The starting design is an 88-residue helical minibinder aimed at a Streptomyces TetR family transcriptional regulator C-terminal domain-containing protein.

Target sequence: MAALHTTLTAENLQPGSVLHTWFRDRGRALRTHLSDLFTRAVADGSVRPGLDPVVLAAETAAFLEGAHLLWLLDPEQVDLVGIHRSYFEGLAARLRP

Starting design: MTEEEKFRILAKKFGFSDEETEKFLKIFKEAKKEVDPDDEDSFIDYILEYGLDNGLMDFETGIKMIFLLYFFLIFVNNPELFDKLVKQ

In silico complex, binder last:
């Protein structure tokens, strides 16, 4: 408990952390690029009509960020490549017209 | 290990064929001629627009490219994490 409490102190959460800043900036870029990609796909008919590109982008980015966090915390038990492949296959099936 | 070798290893790990991987590397190298890779948002935008607009990749391949770029940027600067992923 003491180690977990110490990890959650302001010093461990400060914005200056290279790892923290890097993932935040990647997450912003990722969501923007996914949203643009889904918007184009809806407009040209590559995906089912009625899908919300912003929501899809947020859902996809949340998966990528969460999967990465789980793998960093437990690389021995989390099959990072396997869950990404499974997620992508499910997403592709959901999107097909 | 070179940057290209790391890219190929990740692409194979995530299920890209050798043919797809070499196409992505070609697009990546062409983009470096046109956009400063230090401006990562513009660089990624260029790659996606160039690849999709010129028929070099379809929508599903574009999503795979985003996934690959996301992990490439994370792992290229952290050799310990890269080794863990490759050995998994």
């Amino acid at each position: 408990m003491a180690a977990l409490h110490t990890t959650l102190t302001a010093e461990n959460l400060q914005p200056g952390s290279v790892l923290h800043t890097w993932f935040r900036d990647r997450g912003r870029a990722l969501r923007t690029h996914l949203s643009d990609l889904f918007t184009r796909a809806v407009a040209d008919g590559s995906v089912r009509p009625g899908l919300d590109p912003v929501v899809l982008a947020a859902e996809t980015a949340a998966f990528l960020e969460g999967a990465h966090l789980l793998w960093l915390l437990d690389p021995e038990q989390v099959d990072l490549v396997g869950i990404h492949r499974s997620y992508f296959e499910g997403l592709a099936a959901r999107l097909r017209p | 290990m070179t940057e290209e070798e790391k890219f190929r290893i990740l692409a194979k790990k995530f299920g890209f064929s050798d043919e797809e991987t070499e196409k992505f590397l070609k697009i990546f190298k062409e983009a470096k001629k046109e956009v400063d890779p230090d401006d990562e948002d513009s660089f990624i935008d260029y790659i996606l627009e160039y690849g999709l607009d010129n028929g070099l990749m379809d929508f599903e391949t574009g999503i795979k490219m985003i996934f690959l770029l996301y992990f490439f940027l994370i792992f290229v600067n952290n050799p310990e994490l890269f080794d863990k992923l490759v050995k998994q």

All structures and outcomes here are computed predictions, untested by experiment.

The binder lays helix 4, including F59, I63, F67 and F71, along a largely nonpolar target surface around L37, L64 and F88. On one flank, binder helix 3 meets target R26, H33 and R40. On the other, helices 1 and 5 and the terminal Q88 reach the region around target W71 and V81. Mutations always refer to the binder, and each design is made from and compared with the template, the best design so far.

## Design 1: positions 60 and 88

Binding after E60->D + Q88->F is predicted to be worse than the template's. The shorter aspartate loses the salt bridge to target R96. Phenylalanine cannot replace glutamine's hydrogen bonds to target W71 and the backbone of P75 and V78, and only grazes P75 and E76. Either loss could be responsible.

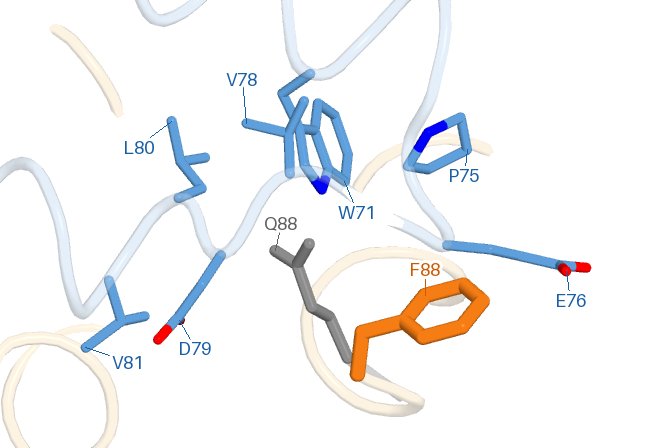
Q88->F beside target W71, P75 and V78, with the old side chain gray, the new one orange and target residues blue. Here and below, any dashes link polar atoms that lie close in one sampled model; the text follows the consensus of the predictions, so the two can differ.

## Design 2: positions 52 and 88

The L52->F + Q88->K variant is predicted to bind about as strongly as the template. The larger F52 adds target L37 to its packing on R40, whose salt bridge passes from binder D53 to E49. K88 retains only the hydrogen bond to the target's V78 backbone. Gains and losses may cancel.

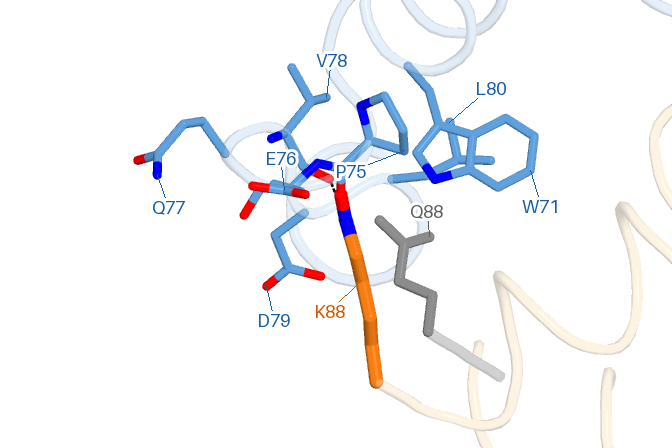
Q88->K with target W71, P75, V78 and D79.

## Design 3: positions 13, 53 and 60

According to the prediction, K13->Y + D53->Y + E60->L binds far worse than the template. K13 normally rests on target V81, while D53 and E60 pair with target R40 and R96. Removing both acids may be costly, but the model cannot place this variant reliably, so the cause is uncertain.

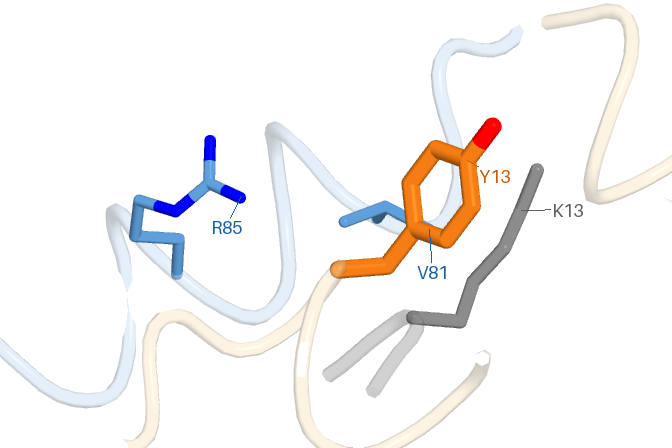
K13->Y with target V81 and R85.

## Design 4: position 64

The sequence containing K64->I is expected to bind more loosely. Both side chains pack on target F88, so the local contact does not explain the result. Branched isoleucine may disturb the fit of helix 4, since binder I66 loses target L37 and binder Y70 loses target L64.

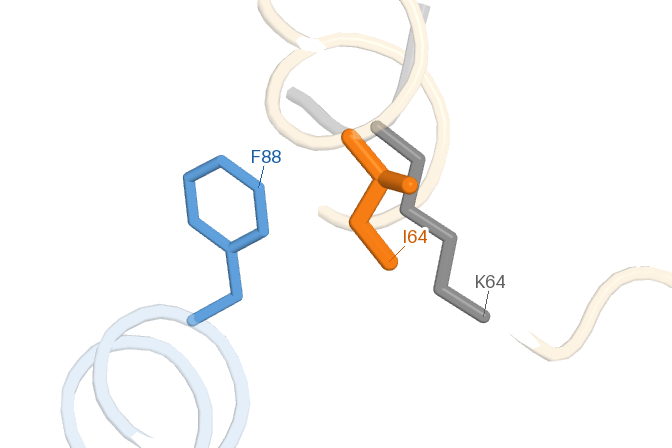
K64->I next to target F88.

## Design 5: position 14

Predicted binding after F14->L is on par with the template's. The helix 1 ring packs on target V81 and H84, whereas leucine merely brushes them. Helix 4 trades some contacts for others, and close aromatic packing at position 14 appears dispensable.

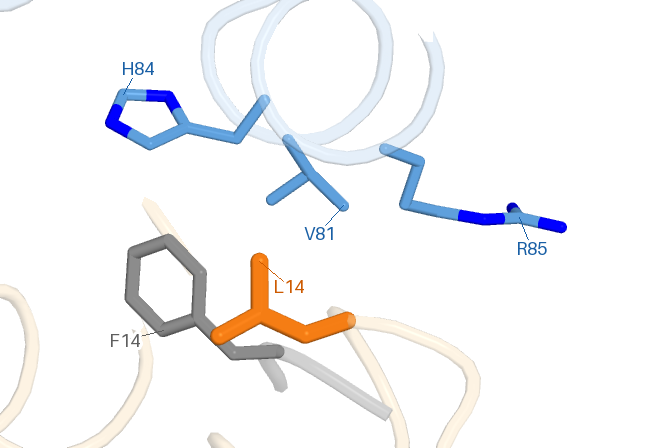
F14->L with target V81, H84 and R85.

## Design 6: positions 32, 59 and 75

The K32->L + F59->P + F75->S variant is predicted to bind less strongly. Position 32 has no lasting target contact either way. F59 nestles among target L37, F38, A41, V47 and L95, but proline keeps only A41 of these, lying instead by R40 and D44. Serine gives up F75's packing on target W71 and L80. Losing these rings at opposite ends of helix 4 is the likely cost.

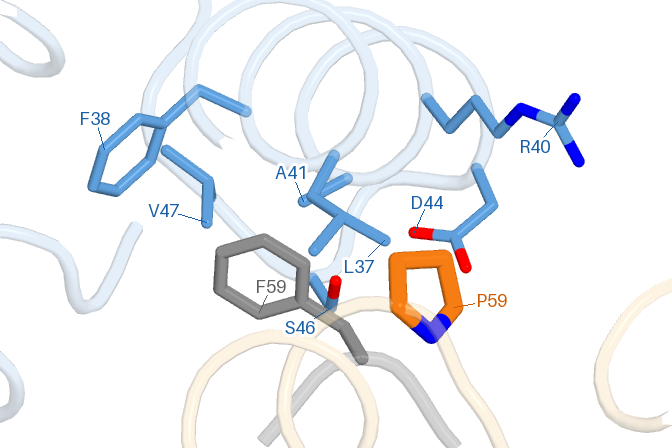
F59->P with target L37, F38, R40, A41, D44 and V47.

## Design 7: positions 52, 67 and 73

The prediction has L52->E + F67->Y + L73->Y binding worse than the template. E52 takes over the salt bridge to target R40 from binder D53, and position 73 stays off the interface. Y67 loses target T60 and Y87, suggesting that a hydroxyl fits poorly in this central site, though its effect is not isolated.

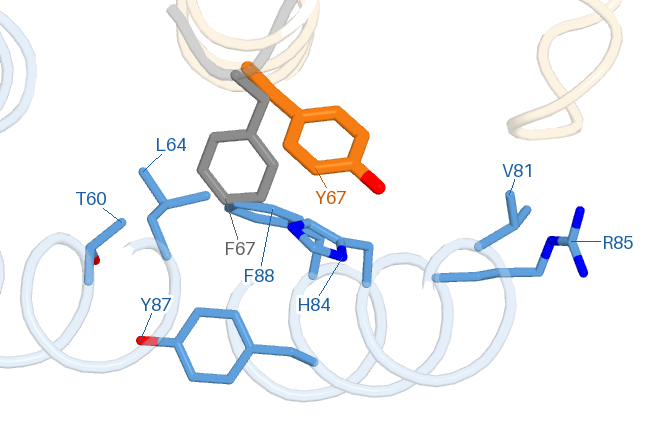
F67->Y with target T60, L64, H84, Y87 and F88.

## Design 8: position 44

The sequence containing I44->T is expected to bind with essentially unchanged tightness. Threonine packs on target H33 as isoleucine does, so this helix 3 position seems to tolerate a smaller, more polar side chain.

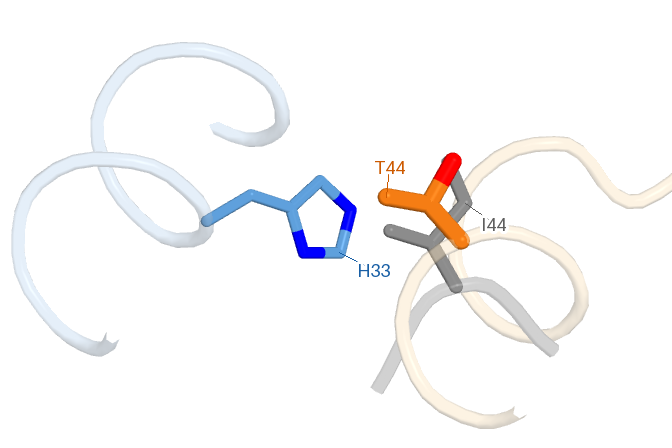
I44->T next to target H33.

## Design 9: positions 14 and 85

Binding after F14->K + L85->W is predicted to be far worse, and no dependable pose emerges. In the template, F14 covers target V81 and H84, and L85 sits on target W71 and L80. A charge at the first site or extra bulk at the second could disrupt this flank.

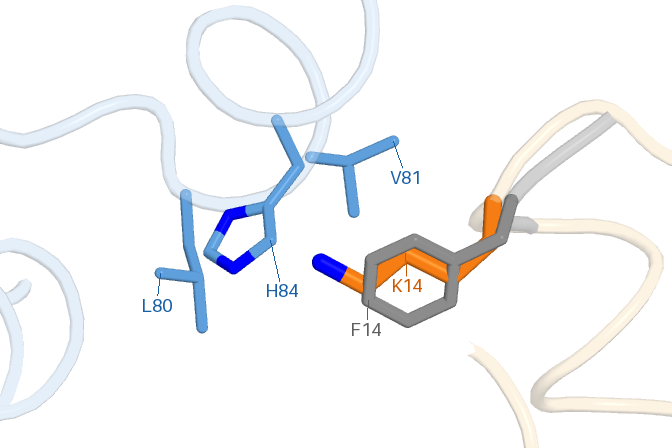
F14->K, laid onto the template's pose, with target L80, V81 and H84.

## Design 10: positions 41, 45 and 53

The D41->N + D45->K + D53->A variant is computed to bind less strongly. N41 gains a hydrogen bond to the target's R26 backbone, but K45 loses the one to target H33, and A53 cannot pair with target R40. Removing the like-charge clash of binder D45 with target D36 apparently does not compensate.

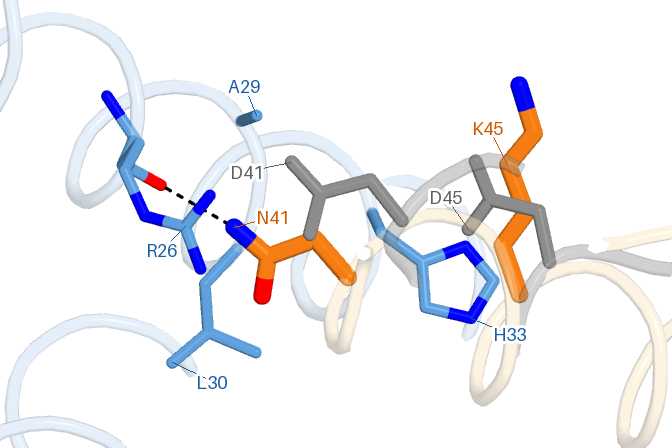
D41->N and D45->K near target R26, A29 and H33, with the old binder laid onto the new pose.

## Design 11: position 63

According to the prediction, I63->L binds better than the template, and it becomes the new template. Both residues pack on target L37 and F88, so the contacts do not explain the gain. Leucine branches farther from the backbone, which may suit both the helix and this nonpolar site.

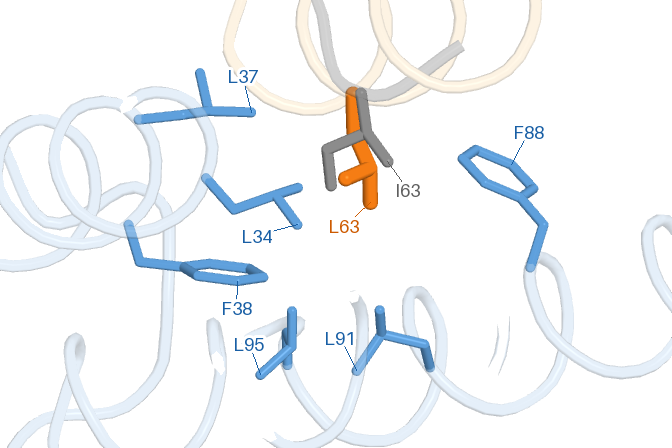
I63->L with target L34, L37, F38, F88 and L91.

## Design 12: positions 52, 71 and 78

The sequence containing L52->F + F71->T + N78->H is expected to bind more tightly, and all three mutations carry forward. F52 again spans target L37 and R40. T71 swaps ring packing on target L80 and H84 for hydrogen bonds to H68 and H84, histidines that can reward a polar partner. H78, in a loop previously clear of the target, packs on target A2 and hydrogen-bonds to its backbone. Binder Y70 also gains a hydrogen bond to target H33, while binder D53 loses its salt bridge. No single mutation can be credited.

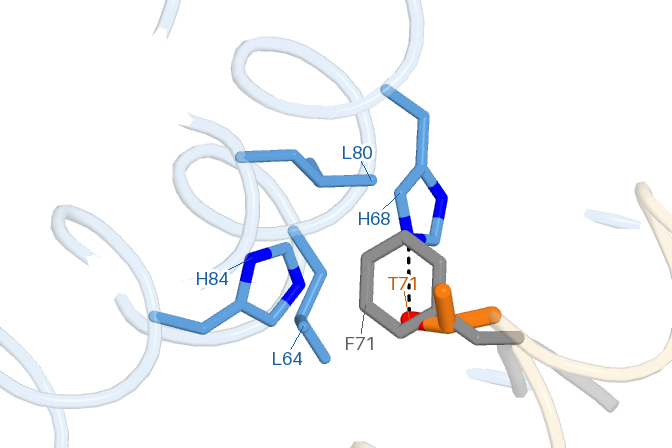
F71->T with target L64, H68, L80 and H84.

## Design 13: position 85

Predicted binding after L85->A is worse than the template's. Leucine in helix 5 packs on target L80, which alanine is too short to reach. The hydrogen bonds from binder Y70 to target H33 and binder T71 to target H68 also vanish, so L85 may help seat helix 4.

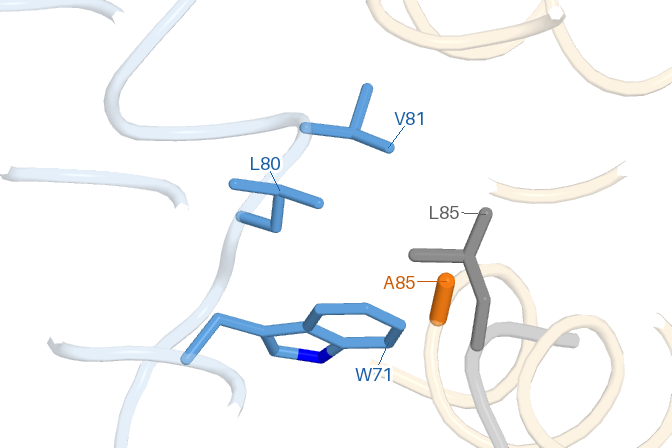
L85->A with target W71, L80 and V81.

## Design 14: position 63

The L63->D variant is predicted to bind far less strongly. Leucine lies against target L37, F88 and L91, and aspartate keeps only F88. Burying a carboxylate among nonpolar side chains strips away its water without supplying a partner, a likely reason for so large a drop.

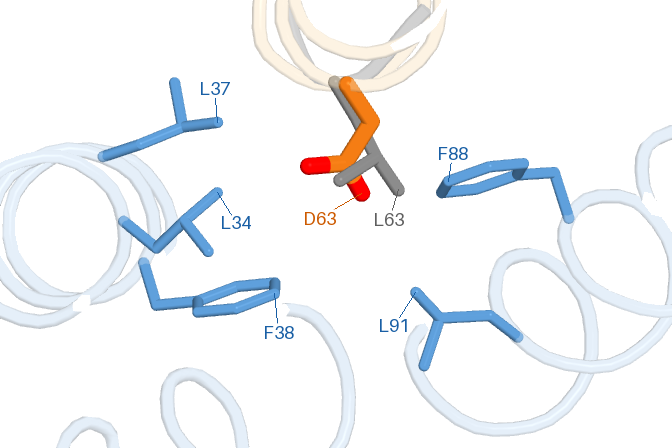
L63->D with target L34, L37, F38, F88 and L91.

## Design 15: positions 49 and 70

The prediction has E49->S + Y70->L binding far worse than the template. Serine gives up the salt bridge to target R40. Leucine packs on target L64 but loses tyrosine's contact with L30 and hydrogen bond to H33. Binder T71 also loses its bond to target H84. Either mutation, or both, may drive the loss.

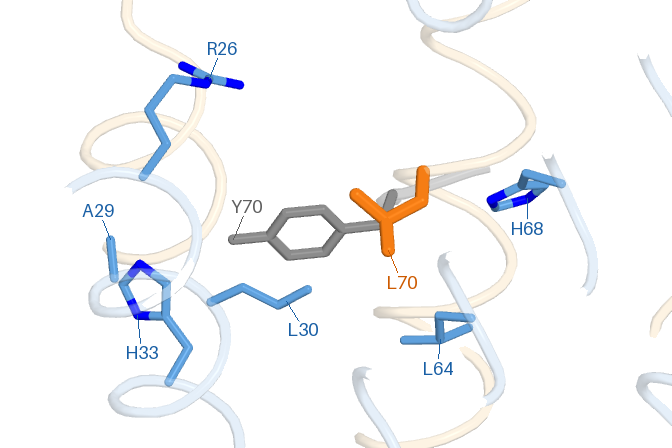
Y70->L with target L30, H33, L64 and H68.

## Design 16: position 67

The sequence containing F67->A is expected to bind more loosely. Alanine still touches target H84 and F88 but no longer reaches T60, L64 or Y87, and the binder shifts on the target. The ring appears to fill this central site and hold the pose.

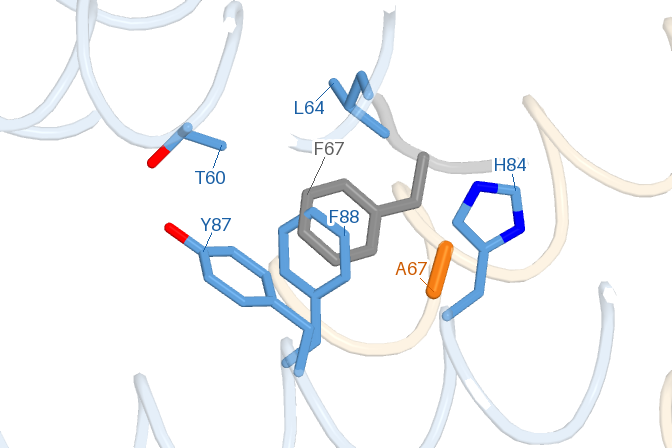
F67->A with target T60, L64, H84, Y87 and F88.

## Design 17: positions 41 and 74

Binding after D41->S + I74->E is predicted to be better, and the pair enters the template. S41 only skims target A29, on which aspartate packs. E74 keeps isoleucine's contact with target H68 and adds packing on L4 and H5, hydrogen bonds to the backbone of H5 and T6 and to the T6 side chain, and a salt bridge to R26. This carboxylate has partners, making it the likelier source of the gain, although it is not tested alone.

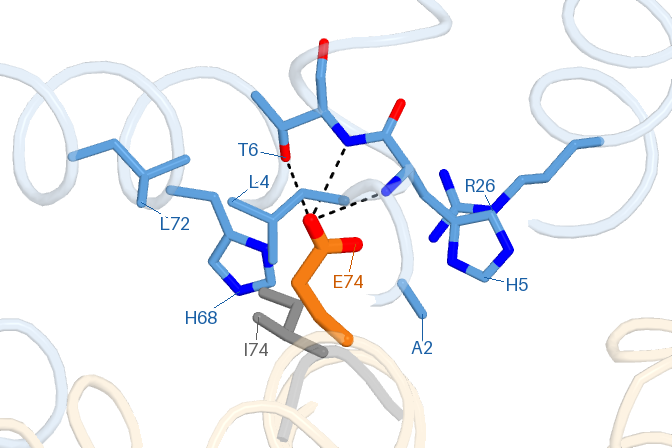
I74->E with target L4, H5, T6, R26 and H68.

## Design 18: positions 48, 70 and 71

The L48->Y + Y70->V + T71->N variant is modelled as binding less strongly. N71 preserves threonine's hydrogen bonds to target H68 and H84. However, Y48 loses most of leucine's packing on target H33, and V70 keeps target L64 but loses L30 and H33. Thinner coverage around H33 is a plausible cause.

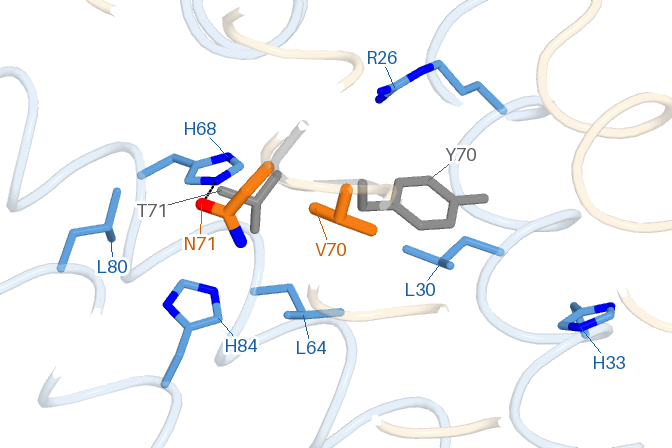
Y70->V and T71->N with target L30, H33, L64, H68 and H84.

## What the target wants

The best design overall is design 17, carrying D41->S + L52->F + I63->L + F71->T + I74->E + N78->H. It is predicted to bind far better than the start, with a confidently modelled interface.

Final sequence: MTEEEKFRILAKKFGFSDEETEKFLKIFKEAKKEVDPDDESSFIDYILEYGFDNGLMDFETGLKMIFLLYTFLEFVNHPELFDKLVKQ

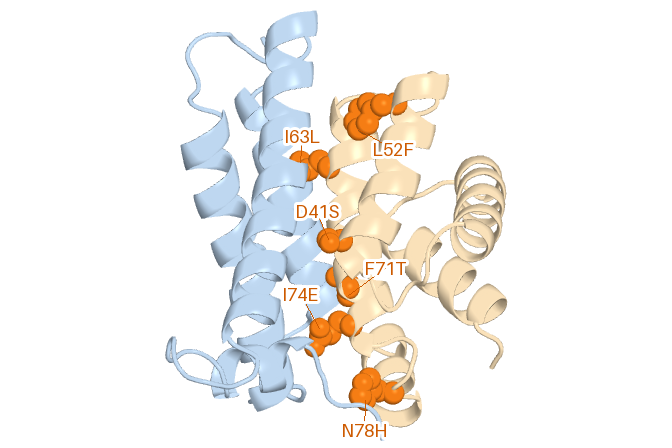
The final complex, with the target pale blue, the binder pale orange and side chains that differ from the start as orange spheres.

The predictions favor a nonpolar core on binder helix 4: leucine at 63 against target L37 and F88, and phenylalanine at 67 between target L64, H84 and Y87. Binder L85 supports this core by covering target L80. The binder's F59, Y70 and F75 also look worth keeping, although each is replaced only alongside other mutations.

Beyond the core, the predictions favor polar side chains with definite partners: threonine at 71 for target H68 and H84, glutamate at 74 for target H5, T6 and R26, and histidine at 78 for target A2. These arrive in combinations, as does binder F52 on target L37 and R40, so their individual worth is inferred. Binder E60 keeps a useful-looking salt bridge to target R96, while leucine at 14 and threonine at 44 are tolerated.

The predictions most clearly disfavor aspartate at 63, alanine at 67 or 85, and isoleucine at 64. Shrinking the other helix 4 rings at 59, 70 and 75, or removing acids that face target R40 and R96, also accompanies weaker predicted binding.